Engineer: The surface this nanobody covers is one face of a helix, plus a neighbouring strand, on a RusA family crossover junction endodeoxyribonuclease from Clostridioides.

The target sequence is: MKVFLVIDGEPVGKERPRFNSATKRTHTPQKTKDYENLIKWLYQSKVKYHFTGYIKMTLRCYYSIAKSNSKKVKEQKRNNVLRPSKKPDIDNVVKIVADALNEIAYKDDTQIVEVVASKYYSDRPRIEVILEEIN

The starting nanobody is: EVQLVESGGGLVQAGGSLRLSCAASGFTFSSATMGWYRQAPGKQRVVVASIKSDGTTDYPDSVKGRFTISRDNAKNTVYLQMNSLKPEDTAVYYCAKLEQSRNGAKIHWGQGTQVTVSS

In silico complex, binder last:
């Protein structure tokens, strides 16, 4: 079984919980919580499959091309001559997607036994998520 | 500015019914995908109903047949009719709007309304 999901918008990565000394509480940043809820809703609304076996996750992360870049630099970004060497780090993007889909796409992200993740530039920033059952 | 204001929460006996309302403003309501989420103590916020602009609805198995989402585009209001309530349905219920475009996607949340189901 193979499923495909698109999360439109600039990639977001998992951030560390932060302690707020004024409230004396540990906070997960609201941006992280909101992004995880978005991923859950998108999956539930578009995909009706729950994985029970081993999973391969493929992420294609597309970062925005700055409007201020020269025509030459924009073209180099569109054709993958230039690749995004900026935050969010690819491992944090994998983490936020995998965490968000726990108990949604699969019971536990420990079922994910293979990960392929890549960073690209695009005029349409997004994350493409592919989940595949493997034997 | 997207605004979502829930009402209709409260205390209800098991087996009872409750109707939640969400008044929406700041966007074209008739074209929006709307939903209800709930968050029980110590648990993650999860969707319990969604409705697309074309009227298509979706529910998780835990509430299917008991909960009904509907919309009134003339009043910019989305509803959640909850029947045959169980103590397990106790949670804060949130109205939600899914924003999805080529330039980005996000969820807009209401403040939430408490629903408590007693045995």
């Amino acid at each position: 079984m193979k499923v495909f999901l698109v999360i439109d918008g600039e990639p977001v990565g998992k951030e560390r919980p932060r302690f707020n000394s004024a409230t004396k509480r540990t906070h997960t940043p609201q941006k992280t919580k909101d992004y995880e809820n978005l991923i859950k809703w998108l999956y539930q609304s578009k995909v009706k499959y729950h994985f029970t076996g081993y999973i391969k996750m493929t992420l294609r992360c597309y970062y925005s091309i700055a409007k201020s870049n020269s025509k030459k630099v924009k073209e180099q970004k569109r054709n993958n001559v230039l690749r995004p060497s900026k935050k969010p780090d690819i491992d944090n993007v994998v983490k936020i997607v995998a965490d968000a889909l726990n108990e949604i796409a699969y019971k536990d992200d420990t079922q994910i036994v293979e990960v392929v993740a890549s960073k690209y530039y695009s005029d349409r920033p997004r994350i493409e998520v592919i989940l595949e059952e493997i034997n | 500015e997207v605004q979502l204001v829930e009402s209709g929460g409260g205390l209800v006996q098991a087996g009872g019914s409750l109707r939640l309302s969400c008044a929406a403003s700041g966007f074209t309501f008739s074209s929006a995908t709307m939903g209800w989420y709930r968050q029980a103590p110590g648990k993650q916020r999860v969707v319990v109903a969604s409705i697309k602009s074309d009227g298509t609805t979706d529910y998780p198995d835990s509430v299917k047949g008991r909960f009904t989402i509907s919309r009134d585009n003339a009043k910019n209001t989305v509803y959640l009719q909850m029947n045959s309530l169980k103590p397990e349905d106790t949670a804060v219920y949130y109205c939600a709007k899914l924003e999805q475009s080529r330039n980005g996607a996000k969820i807009h949340w209401g403040q939430g309304t408490q629903v408590t189901v007693s045995s």

Analyst: Every structure and binding effect discussed here is predicted rather than measured. Numbering runs sequentially along each chain, without an antibody scheme. The target helix presents Asn37, Leu38, Trp41 and Leu42, and the strand presents Asp8. Each step changes the parent, meaning the best design so far, and is compared with it.

Engineer: Leu98 in the binder's CDR3 rests against target Trp41 and Leu42. What does Leu98Phe do?

Analyst: Predicted affinity is much lower, and no reliable binding pose emerges. The rigid aromatic ring may not fit the space that leucine fills. The parent stays.

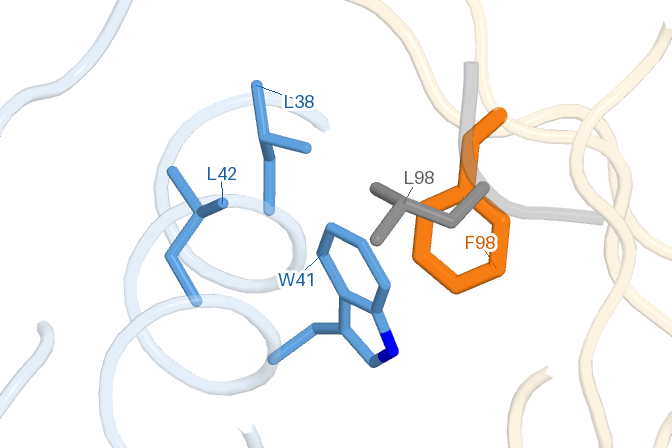
Leu98Phe is shown with the old side chain in gray, the new one in orange, and target Leu38, Trp41 and Leu42 in blue. Dashes in these pictures mark polar contacts in a single prediction; the discussion ignores those that don't recur across predictions.

Engineer: Its CDR3 neighbour Lys97 only grazes target Trp41. How does Lys97Met fare?

Analyst: It ranks about the same and is not kept. Methionine makes the same marginal contact, which suggests that the charge here matters little to the interface.

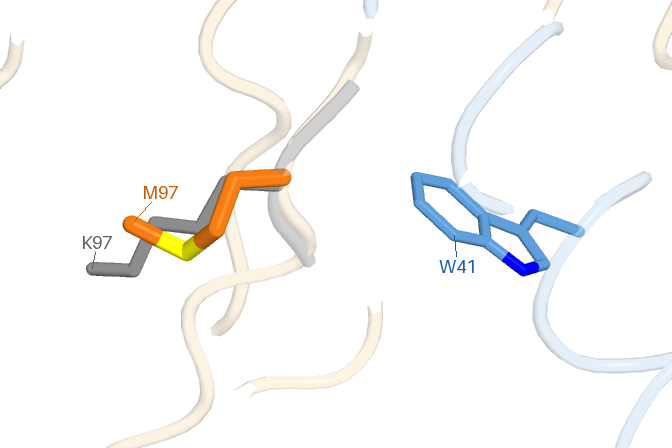
Lys97Met is shown beside target Trp41.

Engineer: What about Gly104Pro, where the CDR3 glycine brushes target Asp8 and Gly9?

Analyst: That is expected to reduce affinity sharply, so glycine stays. The variant cannot be placed with confidence. Proline restricts the backbone and may forbid a loop shape that glycine allows.

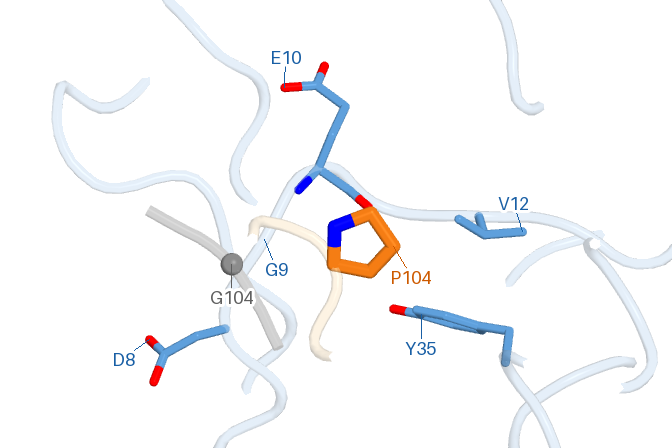
Gly104Pro is overlaid on the parent's pose near target Asp8, Gly9 and Glu10.

Engineer: Lys106, also in CDR3, has only faint contact with target Leu38. What happens with Lys106Val?

Analyst: It ranks far lower, with an uncertain pose, and is dropped. So slight a contact does not explain the loss.

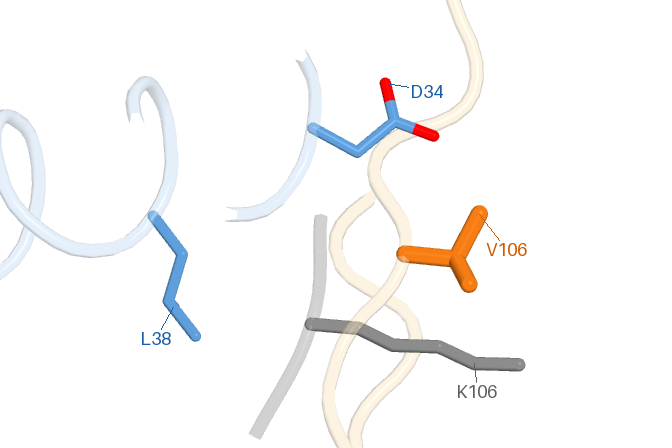
Lys106Val appears with target Asp34 and Leu38.

Engineer: At the base of CDR3, Ala96 sits against target Trp41. What comes of Ala96Leu?

Analyst: Predicted affinity is far lower, and alanine is retained. There is no dependable pose to inspect, but a methyl group probably leaves room for the tryptophan ring where leucine would crowd it.

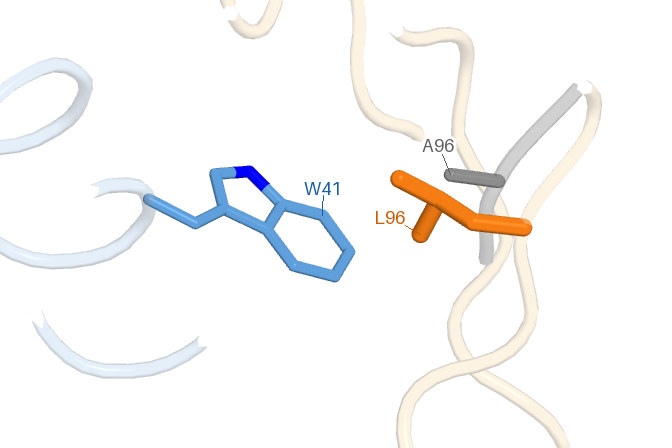
Ala96Leu is drawn next to target Trp41.

Engineer: Ile107 in CDR3 lies across target Asn37, Leu38 and Trp41. How does Ile107Val compare?

Analyst: It ranks much lower, so the parent stands. Valine is just one carbon smaller, yet the binding arrangement becomes uncertain. Isoleucine's exact reach may be needed to span these helix residues.

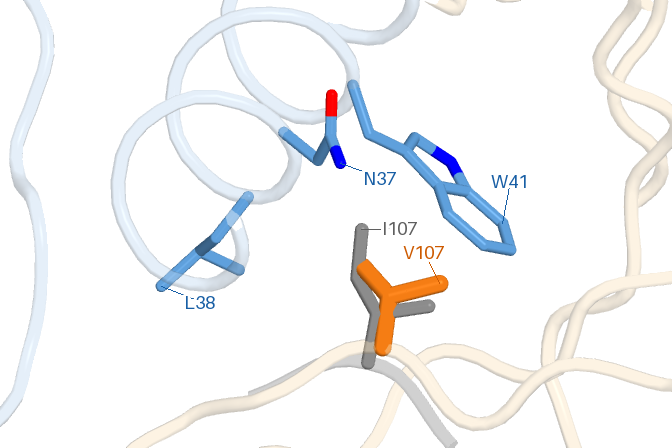
Ile107Val is shown with target Asn37, Leu38 and Trp41.

Engineer: Back at binder Leu98, which contacts target Trp41 and Leu42, what does Leu98Ala give?

Analyst: Predicted affinity is lower, though the drop is smaller than with phenylalanine, and leucine stays. The pose is again unresolved. Alanine probably leaves a hydrophobic gap, which may cost less than forcing in a ring.

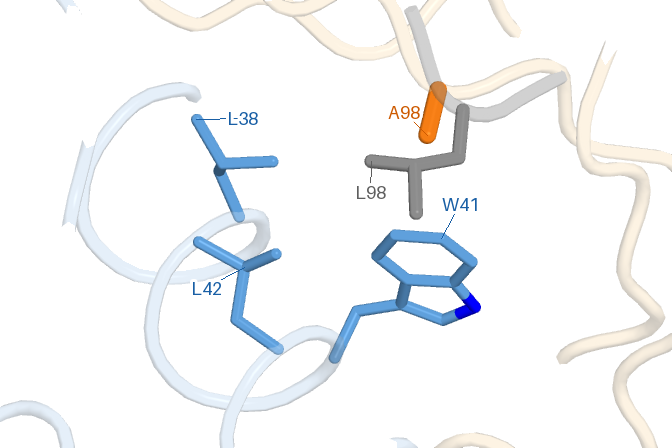
Leu98Ala appears beside target Leu38, Trp41 and Leu42.

Engineer: Ala105 in CDR3 forms a backbone-to-backbone hydrogen bond with target Asp8 and leans on Leu38. What about Ala105Leu?

Analyst: The change is expected to reduce affinity greatly and is discarded. No trustworthy pose remains. A bulkier side chain could hold the loop too far from the target strand for the backbones to pair.

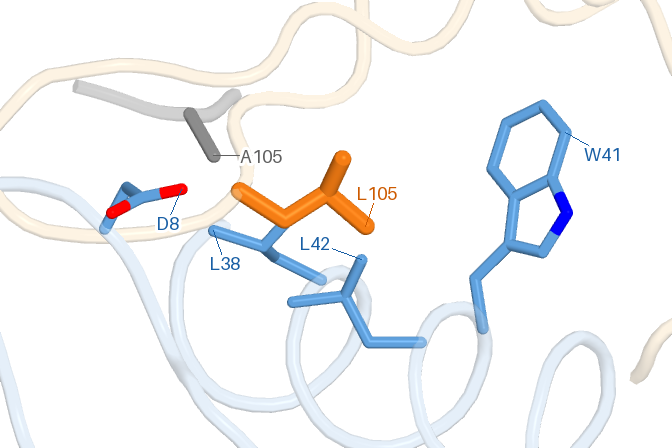
Ala105Leu is overlaid on the parent's pose with target Asp8, Leu38, Trp41 and Leu42.

Engineer: The next step, Ile107Gly, removes the binder side chain that meets target Asn37, Leu38 and Trp41. What is the result?

Analyst: It ranks far below the parent and is set aside. The complex is poorly defined, plausibly because glycine gives up the hydrophobic packing and loosens the loop.

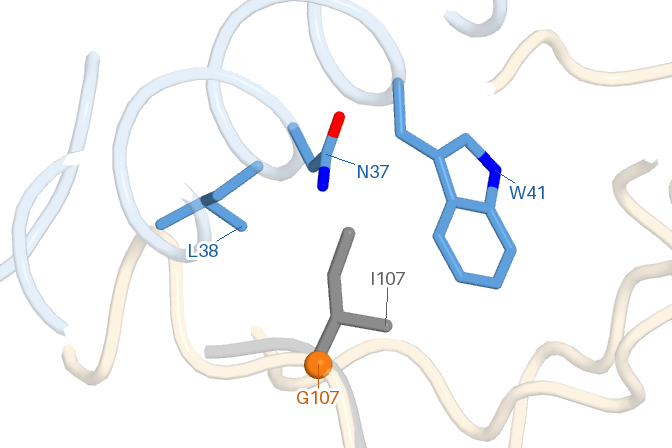
Ile107Gly is placed on the parent's pose by target Asn37, Leu38 and Trp41.

Engineer: Gln100 in CDR3 lightly contacts target Asp8, Leu42 and Lys46. How does Gln100Leu do?

Analyst: Predicted affinity is much lower, so glutamine remains. The variant has no settled pose. Two of those neighbours are charged and may suit a polar amide better than a hydrocarbon, although such light contacts are thin evidence.

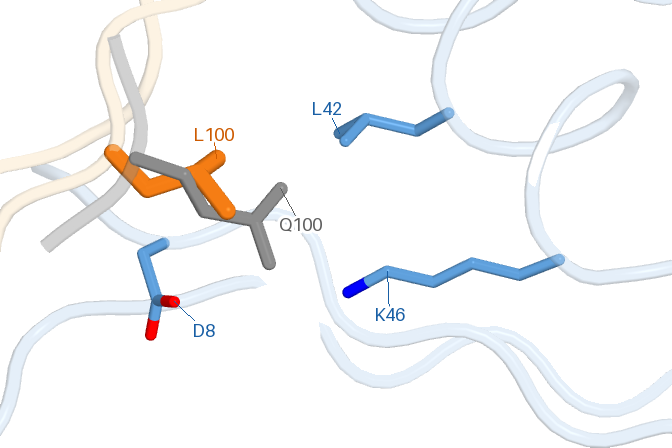
Gln100Leu is superimposed on the parent's pose near target Asp8, Leu42 and Lys46.

Engineer: And Leu98Asn, replacing the binder leucine that lies on target Trp41 and Leu42?

Analyst: It ranks much lower and is not carried forward. Its placement is unreliable too. Asparagine is close to leucine in size, so the likely cost is burying a polar group against nonpolar side chains.

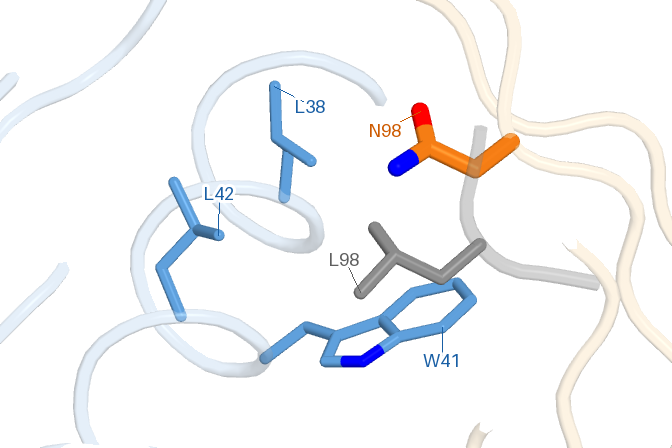
Leu98Asn is drawn with target Leu38, Trp41 and Leu42.

Engineer: What does Ile107Arg do where the binder's isoleucine covers target Asn37, Leu38 and Trp41?

Analyst: It is expected to reduce affinity heavily, and the parent is unchanged. No clear binding mode is found. A long, charged side chain seems a poor match for this largely hydrophobic patch.

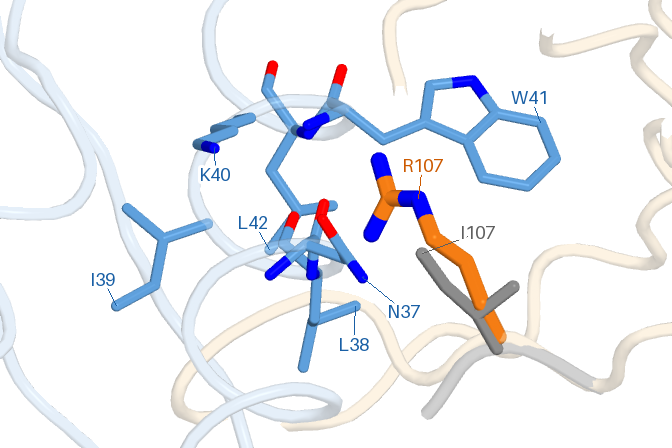
Ile107Arg is overlaid on the parent's pose along target Asn37 through Leu42.

Engineer: In CDR1, Thr33 just reaches target Trp41. What follows from Thr33Ile?

Analyst: Predicted affinity is much higher, and this becomes the parent. Ile33 now packs against Trp41. Elsewhere, binder Ser50 gains a hydrogen bond to Trp41, and binder Lys52 settles against target Ser45 and hydrogen-bonds to its backbone. The bond from binder Gln44 to target Lys40 is lost. Isoleucine keeps threonine's branching but swaps its hydroxyl for an ethyl group, which probably covers the ring better and may help seat CDR2.

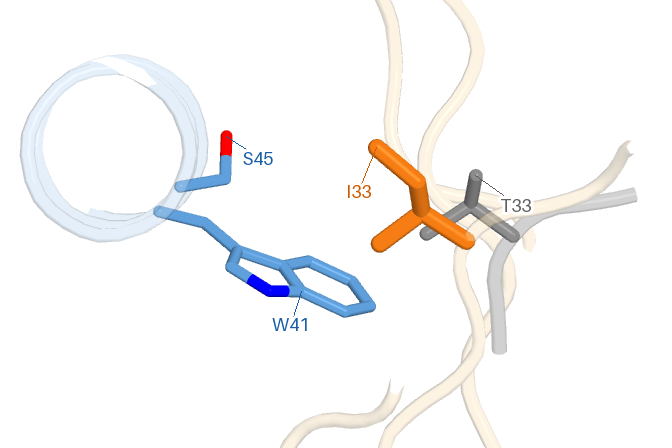
Thr33Ile is shown with target Trp41 and Ser45.

Engineer: On that parent, what about Ile107Tyr, at the CDR3 position that contacts target Asn37, Leu38 and Trp41?

Analyst: It ranks far lower, so isoleucine is kept. The pose is doubtful, and the ring may be too bulky. Taken with valine, glycine and arginine, this suggests a site that selects for shape as well as hydrophobicity.

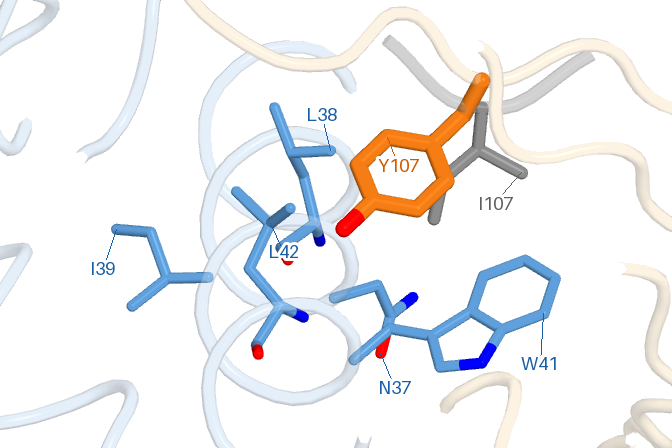
Ile107Tyr is set onto the parent's pose near target Asn37, Leu38 and Trp41.

Engineer: Ser101 in CDR3 skims target Asp8. How does Ser101Asn turn out?

Analyst: It is expected to enhance affinity and joins Thr33Ile in the parent. Asn101 itself still hardly contacts Asp8, but binder Gln100 trades a hydrogen bond with the Asp8 side chain for one with its backbone. The benefit may therefore be indirect, through a small adjustment of the loop.

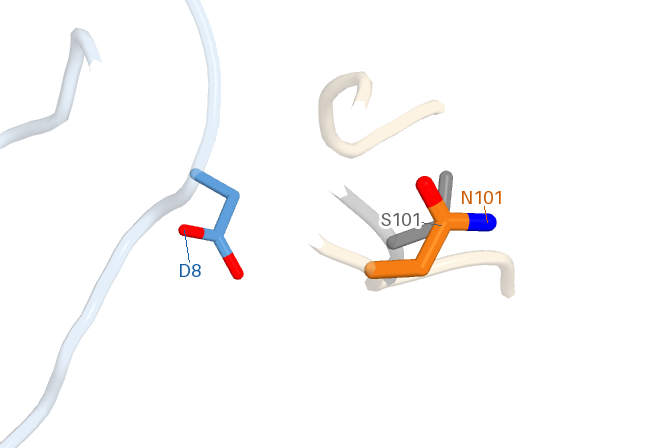
Ser101Asn appears next to target Asp8.

Engineer: Lys52 in CDR2 rests on target Ser45 and hydrogen-bonds to its backbone. What does Lys52Gln do?

Analyst: Predicted affinity is far lower, and lysine stays. The variant lacks a convincing pose. Glutamine can donate hydrogen bonds, but it is shorter and neutral, so it may not engage the backbone at the end of the helix as lysine does.

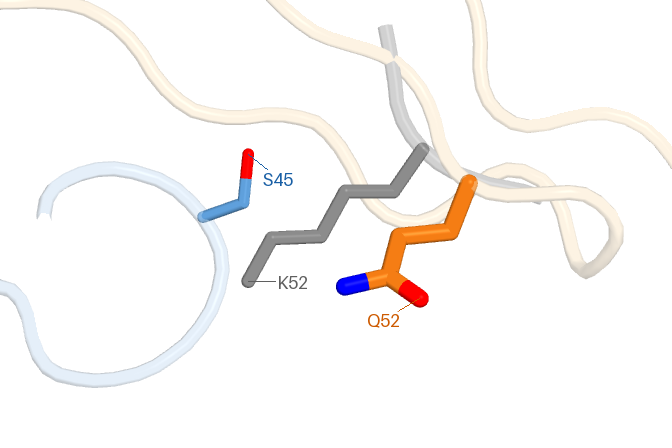
Lys52Gln is drawn beside target Ser45.

Engineer: Which design is best overall?

Analyst: The one carrying Thr33Ile and Ser101Asn, which ranks far higher than the start and has a confidently predicted interface.

Its sequence is: EVQLVESGGGLVQAGGSLRLSCAASGFTFSSAIMGWYRQAPGKQRVVVASIKSDGTTDYPDSVKGRFTISRDNAKNTVYLQMNSLKPEDTAVYYCAKLEQNRNGAKIHWGQGTQVTVSS

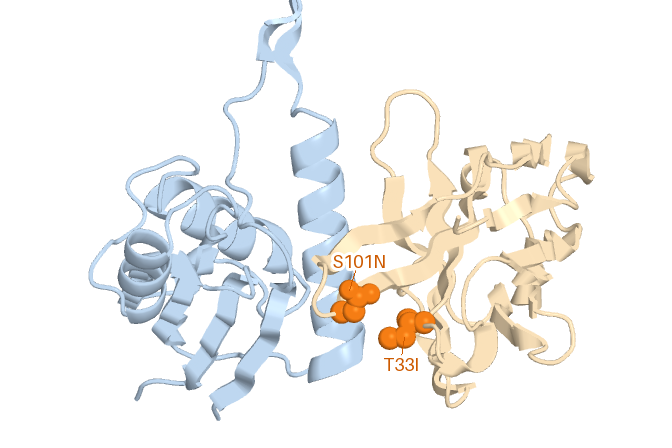
The whole final complex is shown with the target in pale blue, the binder in pale orange, and the Thr33Ile and Ser101Asn side chains as orange spheres.

Engineer: So what does this target want from a binder?

Analyst: The predictions favor a closely fitted hydrophobic surface around target Trp41, Leu38 and Leu42. On the binder, that means isoleucine at 33 and 107, leucine at 98 and a small alanine at 96. Framework Tyr37 also lies against Trp41, though no step tests it.

Around that core they favor polar contacts, several of them to the target's backbone. Binder Ala105 pairs with target Asp8, binder Gln100 bonds to target Val6 and Asp8, and binder Lys52 bonds to target Ser45. Asparagine is preferred to serine at binder position 101. The hydrogen bond from binder Ser50 to target Trp41 and the salt bridge from binder Asp58 to target Lys48 are present but untested.

They argue against extra bulk at binder positions 96 and 105, and against smaller, aromatic or polar replacements at 98 and 107. They also disfavor glutamine at 52, leucine at 100, proline at 104 and valine at 106, so even a lightly contacting CDR3 residue should not be assumed free to change.